Biochemist: The target is thioredoxin: MSKFGELINAQVPVLIDFYTDWNESSVSMHPVIKDVAAALGDKAKVIKIDVDKNQELAEALRIKGLPTLMIYKEGQMIWRQSGELDANTIIGIVQEQFSL

The starting nanobody, numbered sequentially along its chain, is: EVQLVESGGGVVQPGGSLRLSCAASGFTISTFDMSWVRQAPGKGPEWVSSISKPVGVTLYADSVKGRFTISRDNSKNTLYLQMNSLRPEDTALYYCARDQYDSRGGIEIVRFDHSSQGTLVTVSS

Backbone model:
Amino acid sequence: MSKFGELINAQVPVLIDFYTDWNESSVSMHPVIKDVAAALGDKAKVIKIDVDKNQELAEALRIKGLPTLMIYKEGQMIWRQSGELDANTIIGIVQEQFSL
Amino acid sequence: EVQLVESGGGVVQPGGSLRLSCAASGFTISTFDMSWVRQAPGKGPEWVSSISKPVGVTLYADSVKGRFTISRDNSKNTLYLQMNSLRPEDTALYYCARDQYDSRGGIEIVRFDHSSQGTLVTVSS
């Protein structure tokens, strides 16, 4: 979709959390994602996408498990992982992209 | 122009309480998710708490649950953080932030906009 394409073509790395409100692991990640966003500040763009409202996008990206995290750099997906992660792990992965 | 001005910081002993205020202008506070963020000396920013629009669902970092309470007064366009049972590790510069939100089709940008340097909280004997 053109709006998704605009979101991932940012000047900084883009972290995306694909979630649903009914999935317990997705809900558990909400405070983690806020902590990550605070720590990264303007050095990264942090986005949450509700899979139930964006089913065509989720199918196109082959989202199978929730939550699913992705990192985009310069419009290209450079990392993805399904399941919960702690904030420090996510921050570290995104910060590796600052030096590239 | 959007402005957020924090107040209520100070020096307090462990176990003490403080109430932080964040006066907003240039926008209506109830139309955005609002957050408190803190930064301890020599460390990076840490998210503390958020309150959602418009219903007011609250979220807290694990480190402050049960001790801190976020609230807002829409008639005064002001956000609050009641901090109880303060500990030395709560020492930090506290600032409030407006969460960026794009509600188009369930896509949300998680971003903390702020316009001031915050209010300092020091917890020490």

Structural biologist: Every structure and every effect on binding here comes from computation, not measurement.

Biochemist: What does Ile107→Thr do to the nanobody?

Structural biologist: It is expected to reduce affinity. Ile107, in the long CDR3 loop, rests against the target's Leu7 and Ile49. Threonine is smaller and polar, so it probably covers that hydrophobic patch poorly, and the model finds no reliable binding arrangement. The starting design stays.

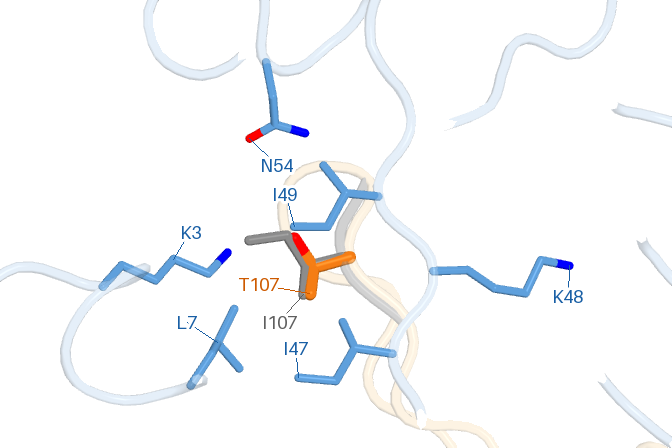
Ile107→Thr is shown with the old side chain gray, the new one orange, and target residues, including Leu7 and Ile49, blue. The close-ups each come from a single predicted structure, whose polar contacts are dashed; the description keeps to bonds found in a majority of the models.

Biochemist: What about Gly106→Leu with Glu108→Trp?

Structural biologist: That design is a poorer predicted binder. Originally, the backbones of Gly106 and Glu108 hydrogen-bond to those of target Asp50 and Lys48, respectively, and Glu108 also leans on Lys48. The nanobody's placement now becomes uncertain. Added bulk may disturb the pairing, but neither change is isolated.

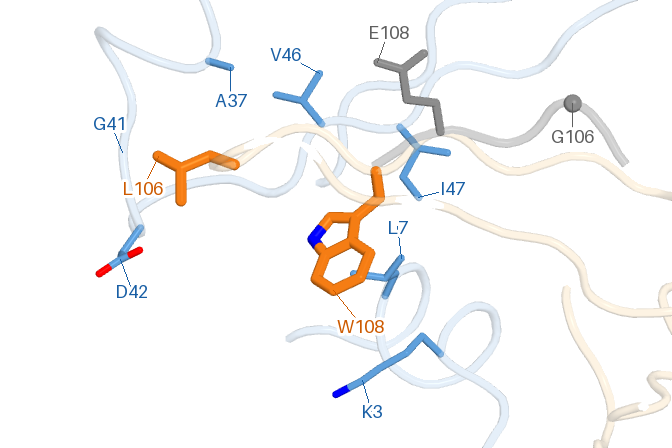
Gly106→Leu and Glu108→Trp appear with target residues including Leu7, Val46 and Ile47.

Biochemist: And Gly106→Glu with Ile109→Met?

Structural biologist: The modelled interaction gets weaker, with no dependable geometry. Glycine's flexibility may help position 106 meet the backbone of target Asp50. However, Ile109, which grazes target Lys45, Val46 and Ile47, could matter too.

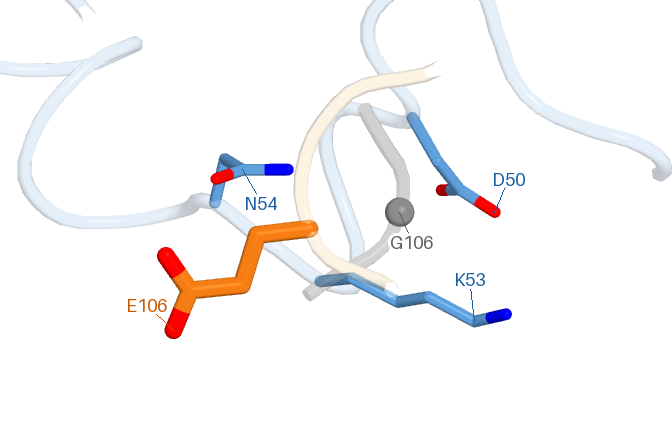
Gly106→Glu is drawn with target Asp50, Lys53 and Asn54.

Biochemist: How does Ile109→Arg fare alone?

Structural biologist: It is less likely to bind, by the model. Isoleucine only brushes the target strand from Lys45 to Ile47, so lost contact explains little. Arginine might be repelled by Lys45, though the complex is too uncertain to show that.

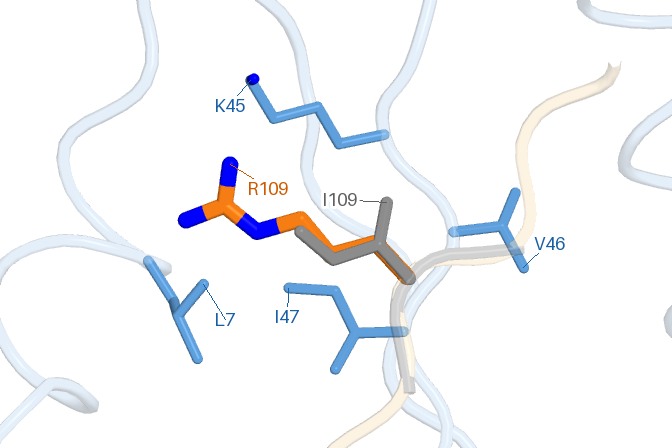
Ile109→Arg appears with target Leu7, Lys45, Val46 and Ile47.

Biochemist: What happens with Ser50→Trp and Phe112→Gln?

Structural biologist: Together they are expected to reduce affinity. Ser50, at the base of CDR2, touches target Lys34, while Phe112 in CDR3 lies against Lys34, Ala37 and Ala38 on the same helix. No clear docking remains. Tryptophan could crowd the lysine, or glutamine could suit the nonpolar alanines poorly.

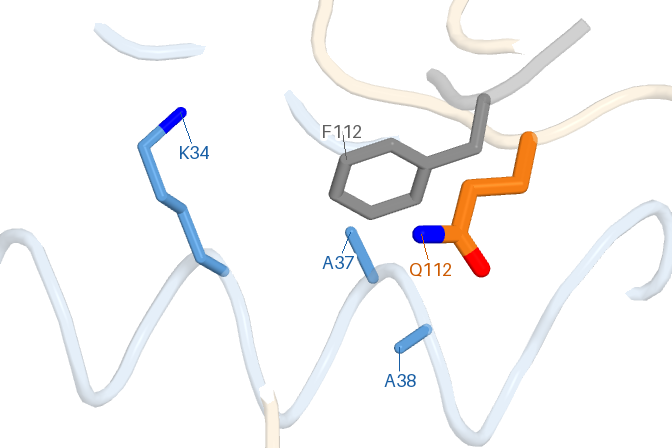
Phe112→Gln is shown with target Lys34, Ala37 and Ala38.

Biochemist: Suppose the changes are Ile107→Val and Phe112→Leu?

Structural biologist: That design is expected to be a weaker binder, and its position is unresolved. Both side chains stay hydrophobic but shrink, one facing target Leu7 and Ile49, the other the helix around Ala37. Size or shape therefore seems to matter at one site or both.

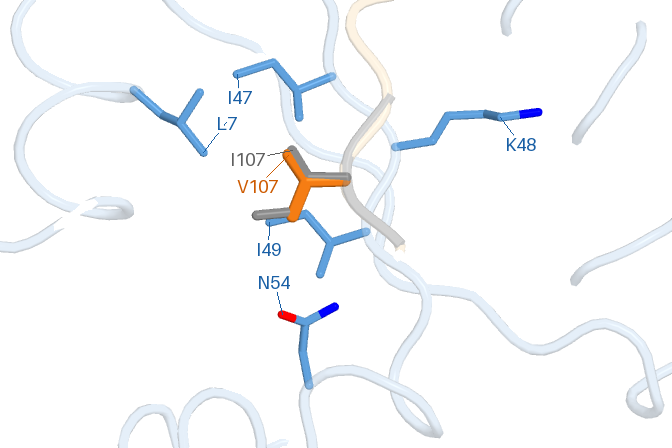
Ile107→Val appears with target residues including Leu7, Ile47 and Ile49.

Biochemist: What does Ile107→Arg give?

Structural biologist: A poorer predicted binder, which the model cannot place with confidence. A charged group replaces the hydrocarbon that meets target Leu7 and Ile49. As with threonine, the likely problem is a poorer match to that greasy surface.

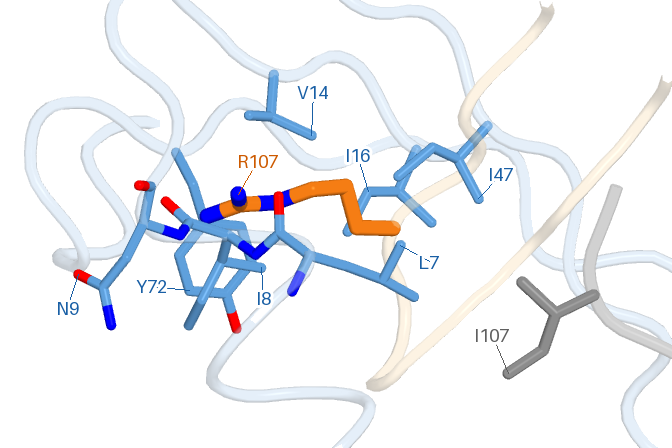
Ile107→Arg is laid onto the earlier design's pose, with target residues including Leu7, Ile16 and Ile47.

Biochemist: And Gly105→Asp with Ile109→Glu?

Structural biologist: The modelled interaction weakens. In the starting design, Gly105 hydrogen-bonds through its backbone to target Asn54, and Ile109 skims the strand around Val46. With both made acidic, no trustworthy complex emerges. Burying either carboxylate could be costly, but their effects cannot be separated.

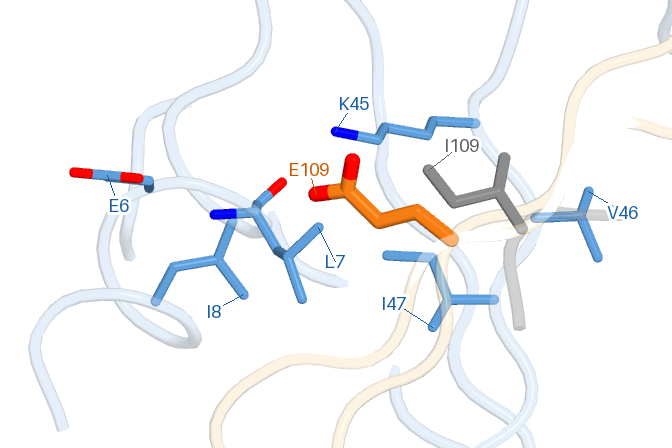
Ile109→Glu is superimposed on the earlier design's pose, with target residues including Glu6, Lys45 and Ile47.

Biochemist: How about Val110→Trp?

Structural biologist: By the model, binding is less likely. Val110 nestles among target Ala37, Val46 and Lys48 and shares a backbone hydrogen bond with Val46. Tryptophan leaves the docking uncertain, plausibly because its rings cannot fit while the backbones stay paired.

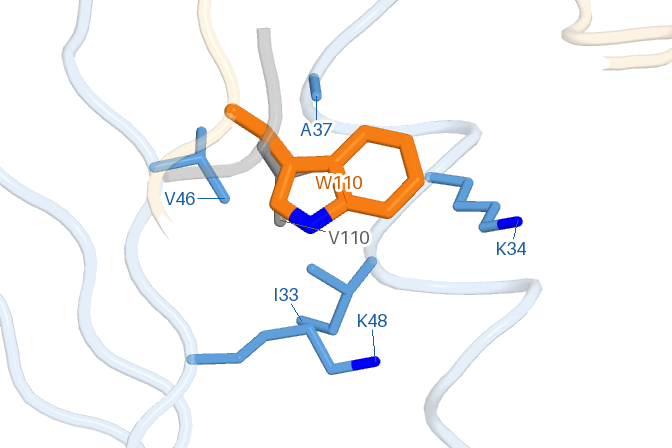
Val110→Trp is drawn with target residues including Ala37, Val46 and Lys48.

Biochemist: What comes of Gly105→Phe?

Structural biologist: It is expected to reduce affinity. The backbone bond to target Asn54 can no longer be assessed, because the complex is poorly defined. This part of the loop may lack room for an aromatic ring.

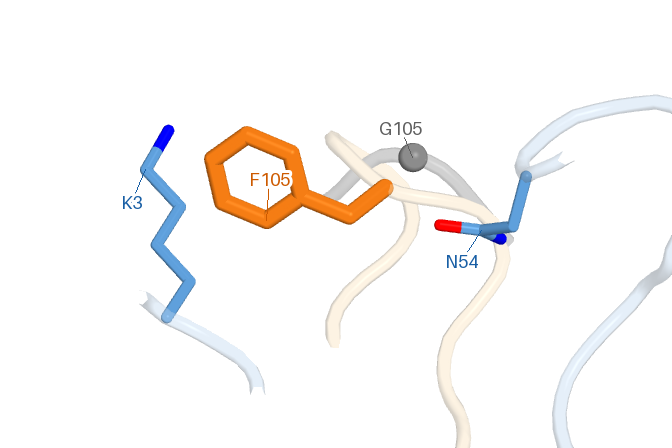
Gly105→Phe appears with target Lys3 and Asn54.

Biochemist: And Glu108→Gln with Phe112→Trp?

Structural biologist: The pair makes a poorer predicted binder, without a settled orientation. Glutamine removes a negative charge beside target Lys48, and tryptophan enlarges the ring facing Lys34, Ala37 and Ala38. Either could be responsible.

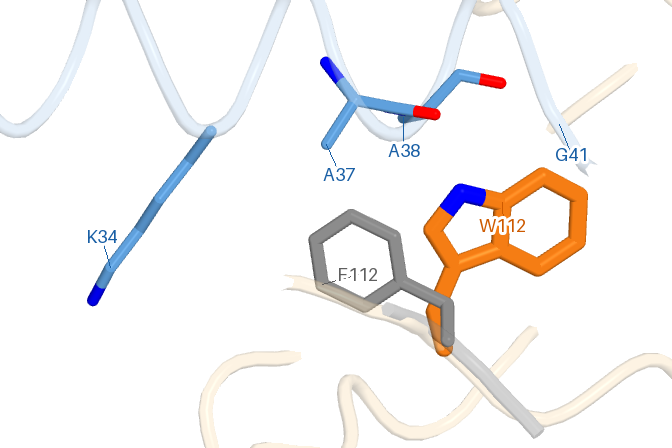
Phe112→Trp is shown with target Lys34, Ala37, Ala38 and Gly41.

Biochemist: What about Val55→Gly with Gly105→Asn?

Structural biologist: Predicted affinity is about the same. Position 55, in CDR2, has no consistent target contact either way, and Asn105 keeps the backbone hydrogen bond to target Asn54. That bond apparently does not require glycine. Neither change is kept, so the starting sequence remains the best design so far.

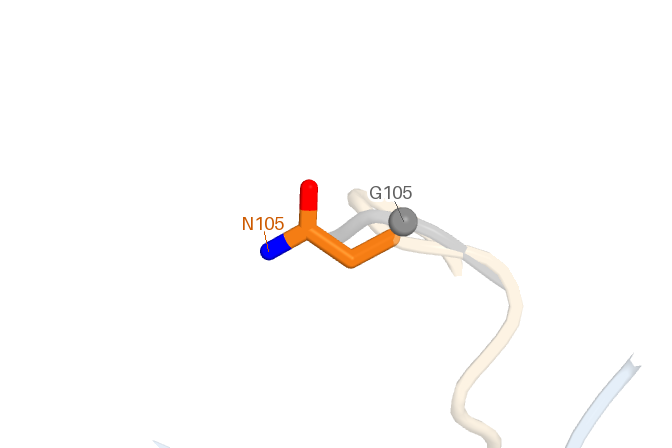
Gly105→Asn is shown with no target residue close enough to draw.

Biochemist: What if Ile107→Arg comes with Val110→Asp?

Structural biologist: The modelled interaction is weaker, and no convincing arrangement is found. Ile107 loses the nonpolar character that suits target Leu7 and Ile49, while aspartate puts a charge where Val110 meets target Ala37, Val46 and Lys48. The arginine is already unfavorable alone, so the aspartate's share is unknown.

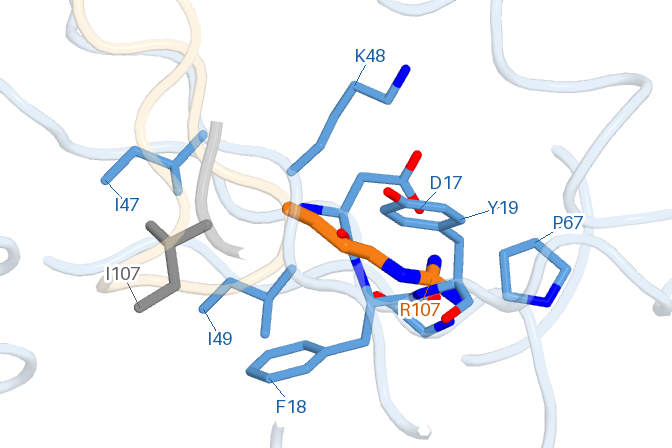
Ile107→Arg is overlaid on the earlier design's pose, with target residues including Tyr19, Ile47 and Ile49.

Biochemist: How do Ile29→Phe and Val57→Gly fare?

Structural biologist: They are expected to enhance affinity, so this becomes the best design so far and both are carried forward. Neither position 29 in CDR1 nor position 57 in CDR2 steadily touches the target, before or after, so contacts do not explain the gain. An indirect effect on loop shape is possible, from either change or both.

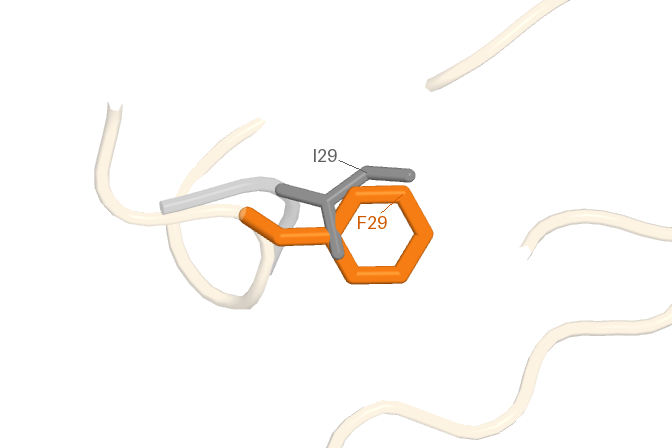
Ile29→Phe appears with no target residue near enough to draw.

Biochemist: On that background, what does Ile109→Arg do?

Structural biologist: The design is expected to be a weaker binder than the best design so far. Here Ile109 rests on target Lys45, and arginine reaches both Lys45 and Ile47. The extra contact evidently does not pay, perhaps because a charge is costly this close to the target strand, particularly next to a lysine.

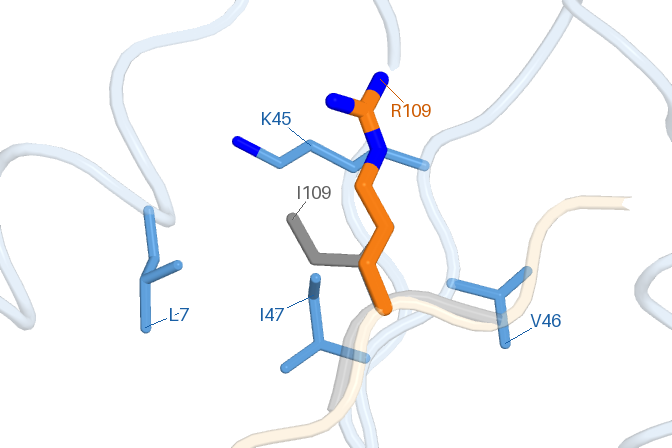
Ile109→Arg is drawn with target Leu7, Lys45, Val46 and Ile47.

Biochemist: And Phe112→Ile?

Structural biologist: It is expected to reduce affinity sharply. Phenylalanine lies across target Lys34, Ala37 and Ala38, whereas with isoleucine the nanobody has no reliable placement. Hydrophobicity alone seems insufficient. A flat ring of this size probably matches the helix face, which also fits the losses in designs carrying glutamine, leucine or tryptophan here.

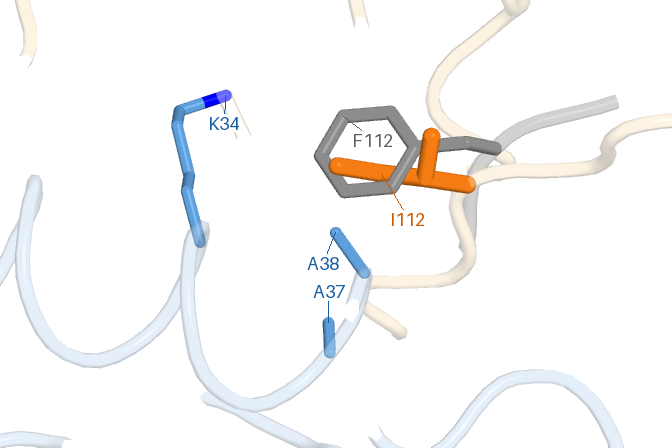
Phe112→Ile is shown with target Lys34, Ala37 and Ala38.

Biochemist: What happens with Val110→Glu?

Structural biologist: That design is far less likely to bind, by the model. Valine's fit against target Ala37, Val46 and Lys48 gives way to an ill-defined complex. Taken with tryptophan and aspartate, this suggests a small, nonpolar niche between helix and strand that accepts neither bulk nor a carboxylate.

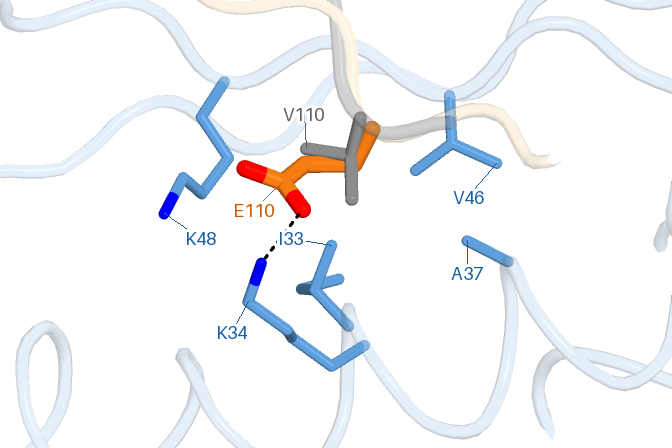
Val110→Glu appears with target residues including Ala37, Val46 and Lys48.

Biochemist: What about Glu108→Leu?

Structural biologist: The modelled interaction gets much stronger, and the change is kept. In the design it is made from, Glu108 forms a salt bridge with target Lys48 as well as the backbone hydrogen bond. Leucine keeps the backbone bond and trades the salt bridge for packing against that lysine. Lysine has a long hydrocarbon stem, and covering it may be worth more than an ion pair that must compete with water.

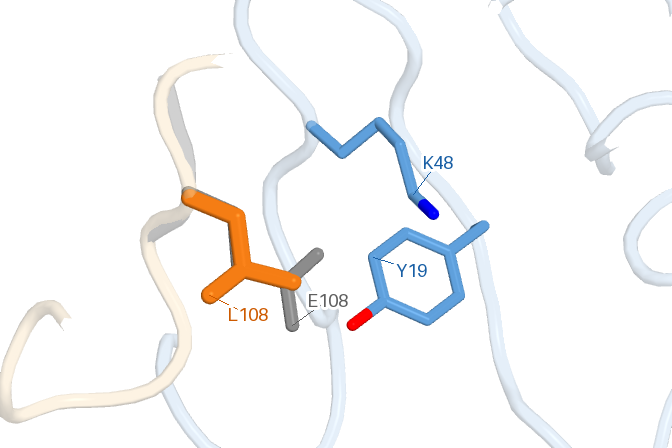
Glu108→Leu is drawn with target Tyr19 and Lys48.

Biochemist: Which design is best overall?

Structural biologist: The one carrying Ile29→Phe, Val57→Gly and Glu108→Leu. It is a far better predicted binder than the start, though confidence in its modelled interface is only moderate. Its sequence is: EVQLVESGGGVVQPGGSLRLSCAASGFTFSTFDMSWVRQAPGKGPEWVSSISKPVGGTLYADSVKGRFTISRDNSKNTLYLQMNSLRPEDTALYYCARDQYDSRGGILIVRFDHSSQGTLVTVSS

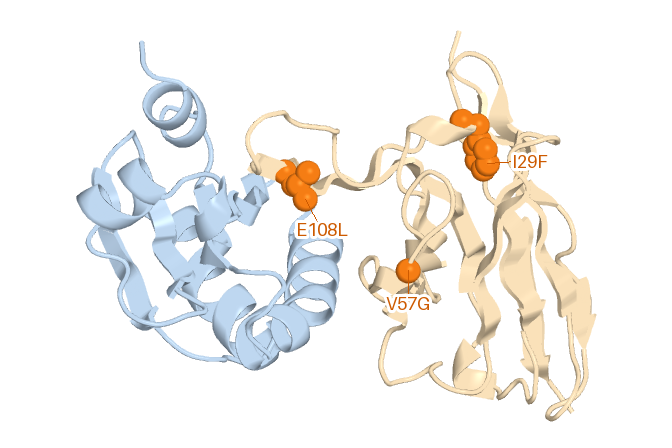
The whole final complex is shown with the target pale blue, the nanobody pale orange, and side chains that differ from the start as orange spheres.

Biochemist: So what does this target want from a binder?

Structural biologist: The predictions favor a CDR3 that runs alongside the target's strand, with the backbones of Gly106, Leu108 and Val110 bonded to those of target Asp50, Lys48 and Val46. Closely fitted nonpolar side chains complete it: isoleucine at 107 on target Leu7 and Ile49, leucine at 108 on Lys48, valine at 110 beside Ala37, and phenylalanine at 112 on the helix. The nanobody's Trp47 also rests on target Pro31, Lys34 and Asp35, and its Asp99 forms a salt bridge with Lys34, though neither is varied.

The predictions disfavor polar or charged replacements at 107, charge at 109, bulk or an acid at 110, and giving up phenylalanine at 112. Position 105 appears to tolerate asparagine but not phenylalanine, and glycine looks safest at 106, although that rests only on paired changes.